Interviewer: The target is antirestriction protein ArdA from Bacteroidales, possibly just one domain of it: MQEMVLTSPKSAHKSMKEQFESVSSYIVDYLWDQPAIYCGTYKKYNEGSLFGAWLDLRTFDSYEEFIDVCKQLHADEEDPELMFQDYQCFPAEWYSESCMDEEVFDKIIAFIQMDDDKQKAFKAYVSATGDDSISDFEDSYEGEYDSEEDFATHIVNECYDLERMMGNLSYYFDYKAFARDLFISDYIFEDGYVFRR

The starting nanobody, numbered sequentially along its chain, is: QVQLQESGGGLVQAGGSLRLSCAASGNIGFILSMGWYRQAPGKERELVAGISFRGRTKYADSVKGRFTISRDNAKNTVYLQMNSLKPEDTAVYYCAVYIQDLENGGDIKYYWGQGTQVTVSS

In silico complex, binder last:
């Protein structure tokens, strides 16, 4: 059959270059820092080849597209076993050398769509709680405050009317004690960010 | 190894134009971006213009509107069209090329040309 003799290629280098170029619209251009992952295969790695590409994670509309691009890059292998050899600009907890499942991919995409301040808030949330759920973070995020007392003041102003409740006694209100109680039981303060427990 | 061949520099009167070109050759992996830097006597080297393989461009504020960078990917060549030249544009212009090494798993390698003199007389 024709395929057995098809391409004794002029060189393996040209064939690899063509595969690399076939996915070029997804490759980082390094003029700017970009969320990215390096996609090789275990077969090539075990044979001493580091052939692969840095894929720009902002260029993918779906997990299926991402996986299709990875397979196209390694089209010389019928069923490539993908090896993600490095990554940048997303949390280390979502990086795995051996796999990228759709749930993790969707978390990464949601994270990289956040602006810098929201990304910092999310990292603080994960550090404080151990939970990396985007939906849990968004449901619990209360904003950025200079201190626990500043947040407590906000809560008092938004949820209570001290003057109506206490009259002139309202100026004796102990905001520091109230803040301490709030953050023991109801809220978390991490790096200037506040979350509901 | 990658070699860079620059051309197009020279002496020109203020208000004139020059076109620089830089061709990359040799054992080229994938060219991620190409650009031009310049260095005037007594000053630090600065970016003039860059272009990525996707066609995204960046210009120094001092040249925007007067200079145009372009790239011929088939020839691995970058061009800098310099119009409305001013005496302060006088410098040695350096081609720079950023290449992903396909053999070494994504290493970025940076190559510089030897430079070409541009002199703008008033």

Designer: All structures and outcomes here are model predictions, untested by experiment.

Interviewer: What does F30Y+L32G do? In the binder's CDR1, F30 rests on target F20 and E21, and L32 on target D29 and Y30.

Designer: Predicted binding is weaker, with no reliable pose. Glycine removes a hydrophobic side chain and tyrosine adds a polar group, so either could be responsible.

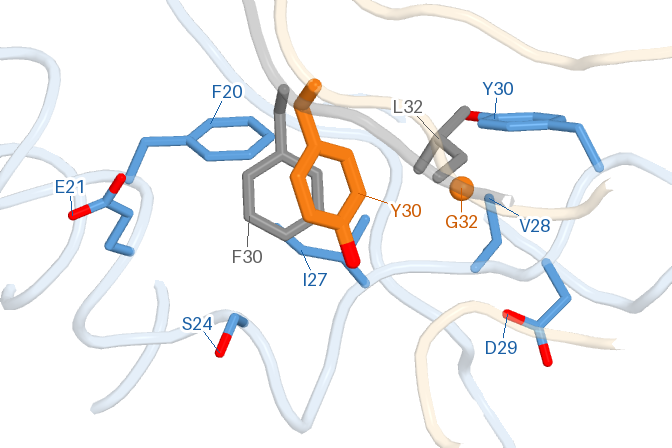
F30Y+L32G near target F20, E21, D29 and Y30, with old side chains gray, new ones orange and target residues blue. Dashes in these pictures mark polar contacts in a single prediction; the discussion ignores those that don't recur across predictions.

Interviewer: Take F30R+L32R+F53W+R56G. Beyond those CDR1 sites, F53 in CDR2 lies against target S24 and I27 to D29, while R56 forms a salt bridge with target D29 and touches W32.

Designer: The modelled interaction gets weaker, and the placement is uncertain. Putting charges on hydrophobic contacts while removing a salt bridge is plausibly costly.

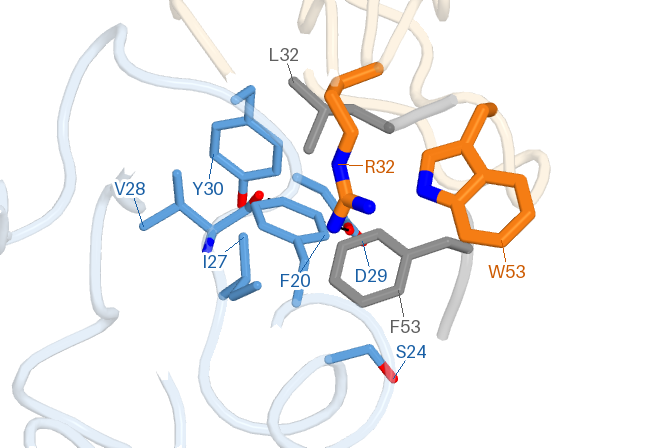
L32R and F53W near target F20, S24 and I27 to Y30.

Interviewer: And F30L+S33T+L102V+I108F? Alongside F30's contacts, S33 touches target L31, and in CDR3, L102 meets target K17 and F20 while I108 meets target Y30.

Designer: It is expected to hurt, and no dependable complex emerges. Each edit roughly preserves polarity, so shape may matter.

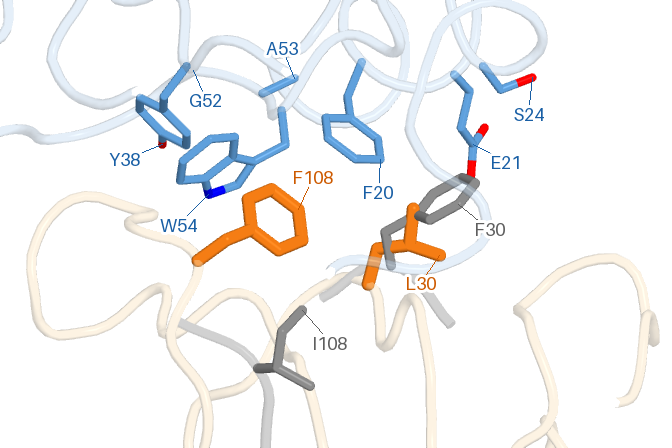
F30L and I108F near target F20, E21, Y38 and W54.

Interviewer: What about L32F+S52G? L32 sits on target D29 and Y30, and CDR2's S52 hydrogen-bonds to that D29.

Designer: Predicted binding is about the same, so the start remains the running best. F32 reaches target I27, V28 and Y30, and binder Q100 bonds to the target's G52 backbone. However, the new glycine only grazes D29, R56 loses its salt bridge, and F30 leaves target E21. Gains and losses may cancel.

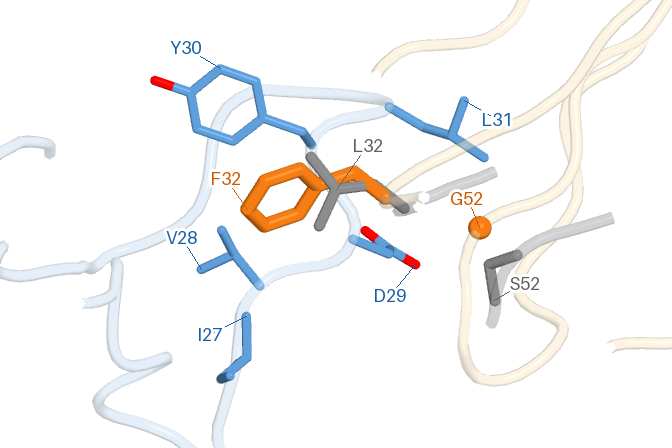
L32F+S52G beside target I27 to L31.

Interviewer: Consider L32H+N104Y+G106L+I108M. L32 and I108 share target Y30; in CDR3, N104 grazes target L50, and G106 grazes target Y38 and W54.

Designer: The modelled interaction weakens, with no clear pose. Disturbing both partners of Y30 could explain it, but no edit is isolated.

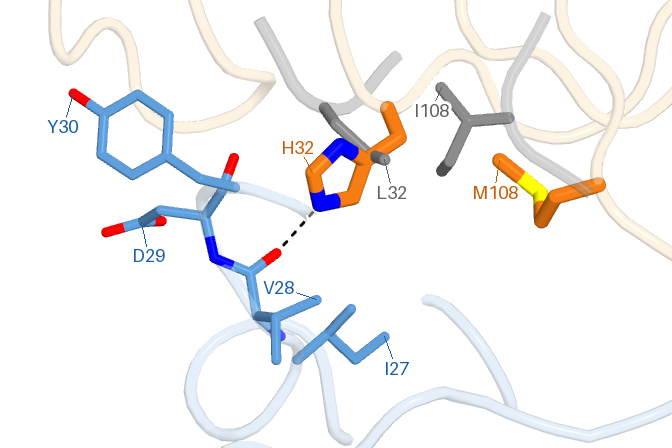
L32H and I108M beside target I27 to Y30.

Interviewer: How does L32F+N104R fare, changing the residues at target D29 and Y30 and at the edge of L50?

Designer: Predicted binding is weaker, and the binder has no convincing placement. L32F was tolerated alongside S52G, so either arginine is unwelcome or phenylalanine needs that partner edit.

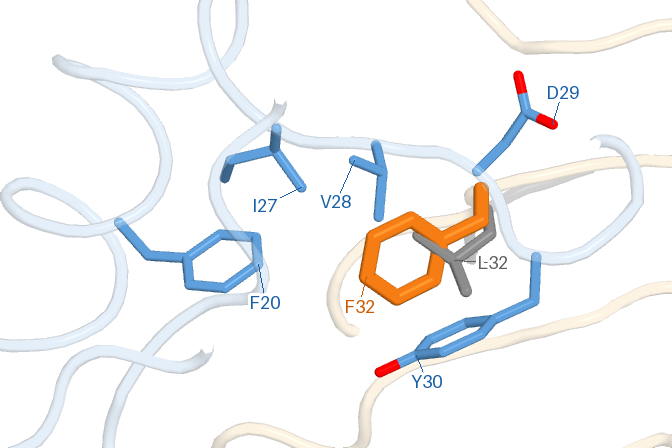
L32F near target F20 and I27 to Y30.

Interviewer: What does F53W do alone, where F53 covers target S24 and I27 to D29?

Designer: The modelled interaction is essentially unchanged, and the edit isn't kept. Tryptophan holds S24 and I27 but gives up V28 and D29. Binder Y98 gains target Y30, and Q100 bonds to the target's G52 backbone, perhaps compensating.

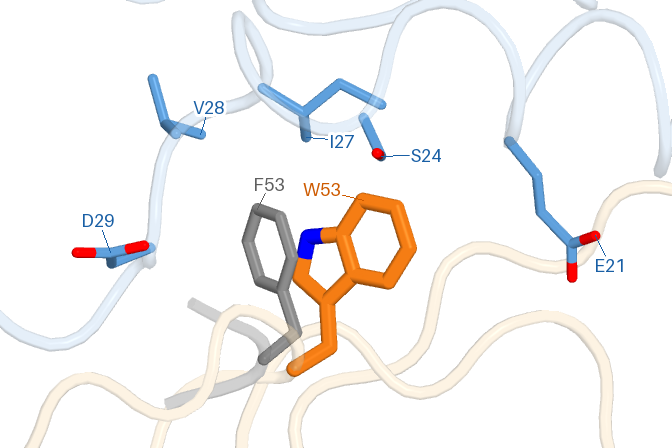
F53W near target S24 and I27 to D29.

Interviewer: And F30L+R56L? F30 contacts target F20 and E21; R56 contacts target D29 and W32.

Designer: The pair is expected to hurt, leaving the pose unresolved. Leucine can reproduce neither a flat aromatic face nor a salt bridge, and either loss could matter.

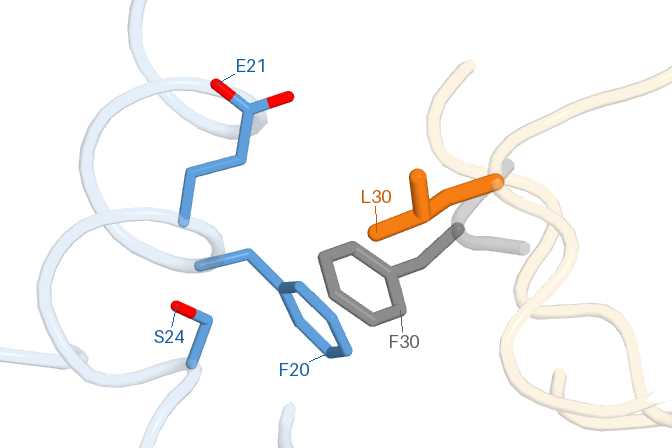
F30L near target F20, E21 and S24.

Interviewer: What about S33R+F53E, where S33 meets target L31 and F53 lies between target S24 and D29?

Designer: Predicted binding weakens, without a trustworthy pose. Arginine may crowd a small site, and glutamate may be repelled by D29.

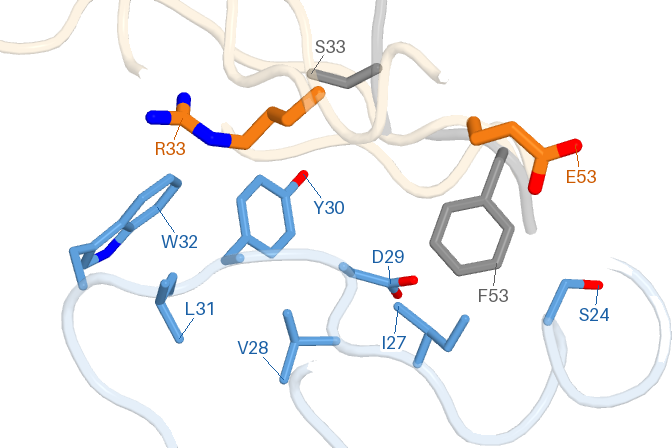
S33R+F53E near target S24 and I27 to W32.

Interviewer: Take L32Y alone, replacing the leucine against target D29 and Y30.

Designer: The modelled interaction gets weaker, and the binder finds no settled position. Since phenylalanine was tolerated in one combination, the hydroxyl may be the difficulty, though bulk could contribute.

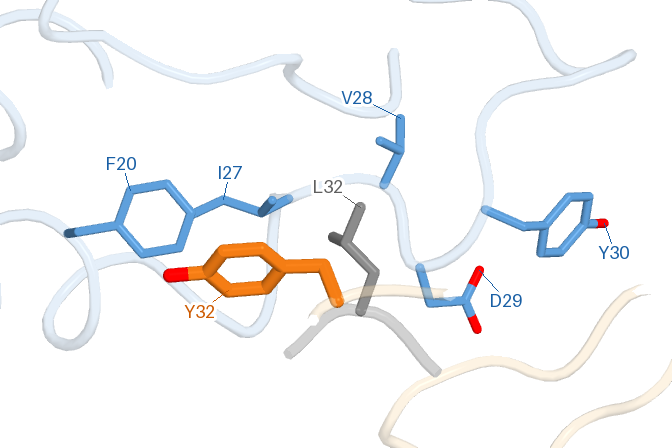
L32Y near target F20 and I27 to Y30.

Interviewer: Consider R54Y+Q100M+L102S+G105F. CDR2's R54 bonds to the target's S25 and I27 backbone and pairs with its D56. Q100 and L102 touch target F20, and G105 shares a backbone hydrogen bond with target L50.

Designer: This is expected to hurt, and the pose is unreliable. Serine offers F20 less hydrophobic surface and phenylalanine may distort the loop, but the causes can't be separated.

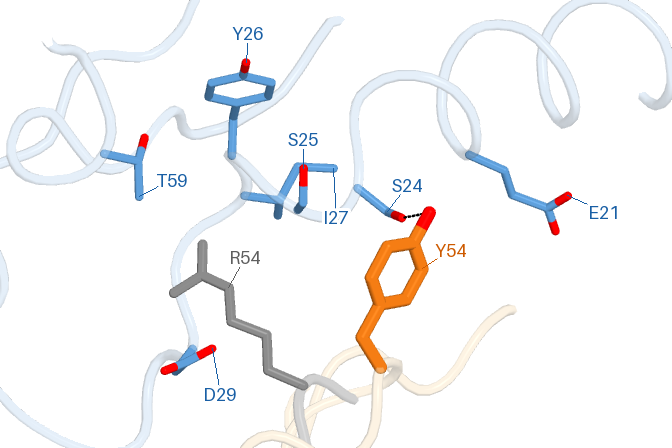
R54Y near target S24, S25, I27 and D29.

Interviewer: And L32Y+R54S+R56Y+Q100I? The old residues meet target Y30, D56, D29 and F20, respectively.

Designer: Predicted binding is weaker, with no credible placement. The arginines facing those aspartates are gone, although L32Y was already harmful alone.

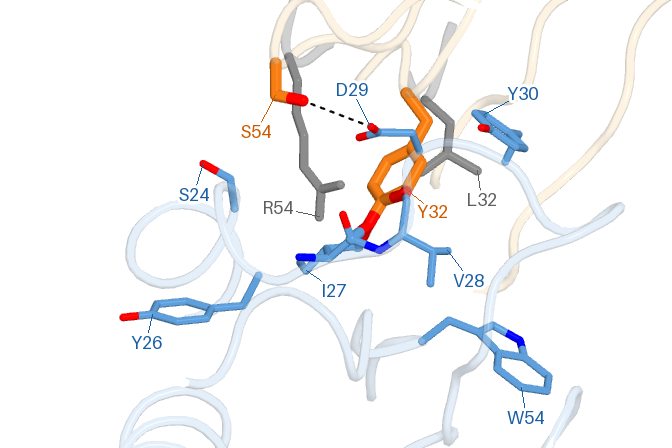
R54S and L32Y near target S24, I27, D29 and Y30.

Interviewer: What about S52A+F53Y+N104Y+G106R? S52 bonds to target D29 and F53 covers the stretch from S24, while N104 and G106 skim target L50, Y38 and W54.

Designer: The modelled interaction gets stronger, making this the running best. R106 lies against target Y38 and Q85, and its backbone bonds to target W54. Q100 gains the bond to the target's G52 backbone. A52 still touches D29, Y53 retains S24, and Y104 only brushes L50. Arginine's long reach onto the target's strands is a plausible reason, though it isn't isolated.

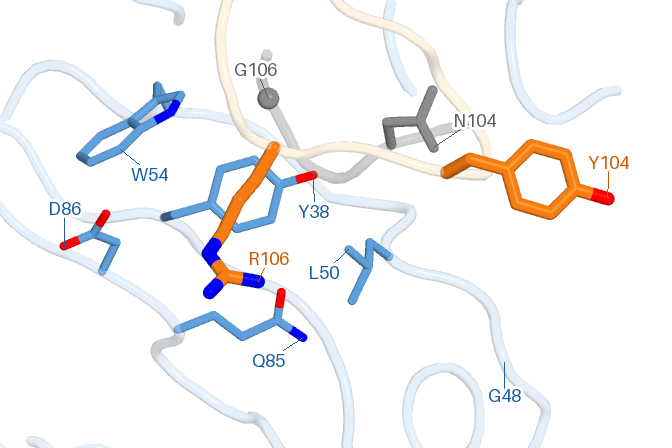
G106R and N104Y near target Y38, L50, W54 and Q85.

Interviewer: On that design, what does E103G+G105D do? In CDR3, E103 skims target L50, and G105 now only skims Y38 and L50.

Designer: It is expected to help, and both edits join the running best. G103 makes a backbone-to-backbone hydrogen bond with L50, while D105 stays peripheral. Binder Y53 gains target E21, and L102 gains target M16. Glycine's flexibility may let the loop approach more closely.

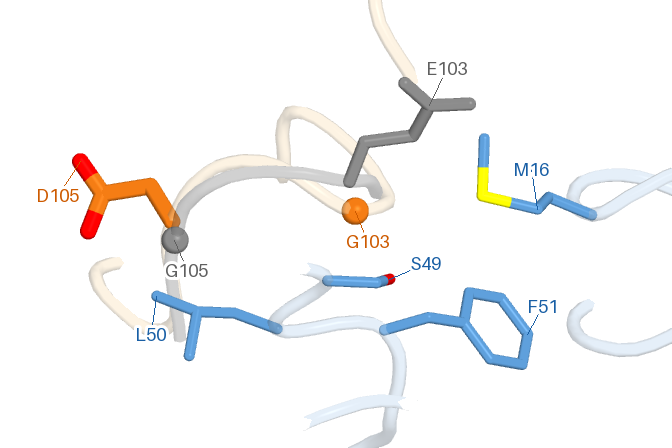
E103G+G105D near target M16 and S49 to F51.

Interviewer: Take S33G+K58L+G103D+I108V. S33, CDR2's K58 and G103 now bond to the target backbone at D29, L31 and L50, respectively, and I108 touches target Y30.

Designer: Predicted binding is far weaker. Those hydrogen bonds all disappear, as does binder Y53's bond to target E21. G33 has no stable contact and D103 only grazes the target, though L58 keeps target W32 and V108 keeps Y30. Losing the backbone anchors together probably explains the large drop.

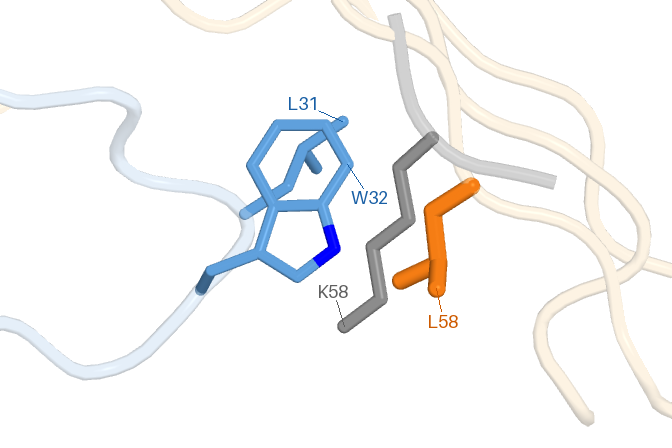
K58L beside target L31 and W32.

Interviewer: And S33L alone, where serine bonds to the target's D29 backbone and touches L31?

Designer: The modelled interaction gets weaker. Leucine still touches L31, but the bond is lost. Binder K58 also loses its hold on L31, and Y98 leaves target Y30. This site seems to need a small hydrogen-bonding side chain.

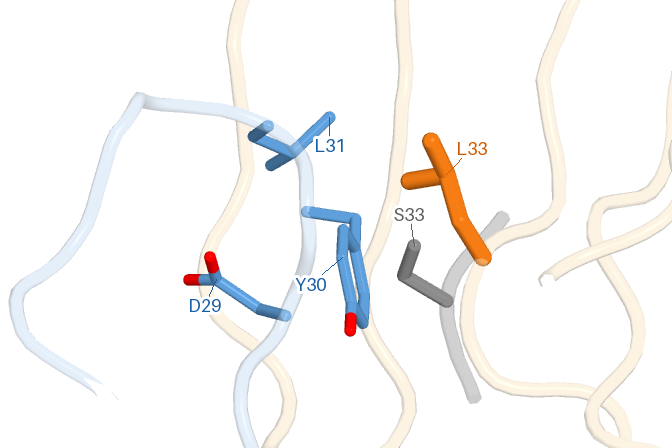
S33L beside target D29, Y30 and L31.

Interviewer: What does R54A do? R54 now hydrogen-bonds to target S24 and rests against S24 and S25.

Designer: Predicted binding is stronger, so it is kept. Alanine still touches both serines, while binder R56 leaves target W32 and K58 stops packing against L31. The contacts don't explain the gain. Earlier replacements here came with other edits, so they never showed that arginine was needed.

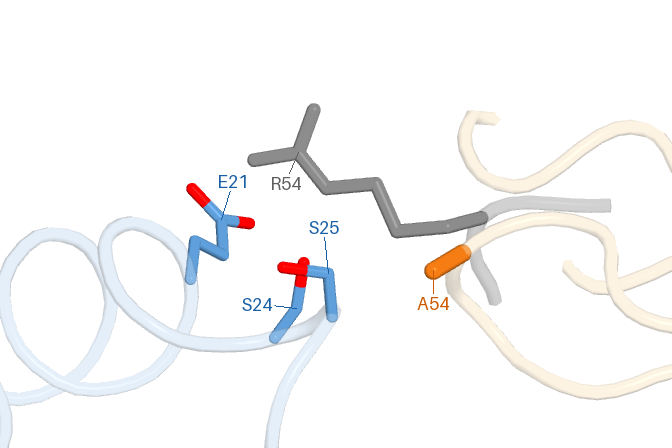
R54A near target E21, S24 and S25.

Interviewer: Which design is best overall?

Designer: The one carrying S52A+F53Y+R54A+E103G+N104Y+G105D+G106R. Its predicted binding is far stronger than the start's, with moderate confidence in the interface.

Its sequence is: QVQLQESGGGLVQAGGSLRLSCAASGNIGFILSMGWYRQAPGKERELVAGIAYAGRTKYADSVKGRFTISRDNAKNTVYLQMNSLKPEDTAVYYCAVYIQDLGYDRDIKYYWGQGTQVTVSS

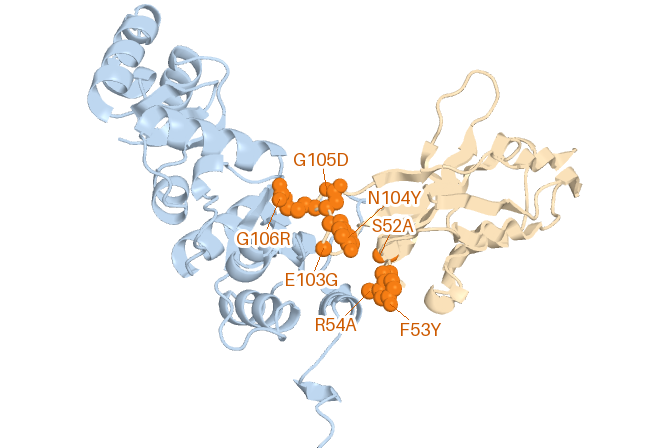
The whole final complex, with the target pale blue, the binder pale orange and side chains that differ from the start as orange spheres.

Interviewer: What does this target want from a binder?

Designer: The predictions favor hydrophobic cover for target F20 and Y30, supplied by binder F30, L32, Y98, L102 and I108. They also favor hydrogen bonds to the target's backbone, from a small serine at binder position 33, lysine at 58, glutamine at 100 and a flexible glycine at 103.

Binder R56 supplies positive charge for target D29 and D56, Y53 offers a ring and a hydroxyl to target E21, and R106 reaches target Y38 and Q85. Alanine suffices at binder position 54. The predictions argue against tyrosine at binder position 32, leucine at 33, and combinations that strip backbone bonds or put charges on the hydrophobic contacts.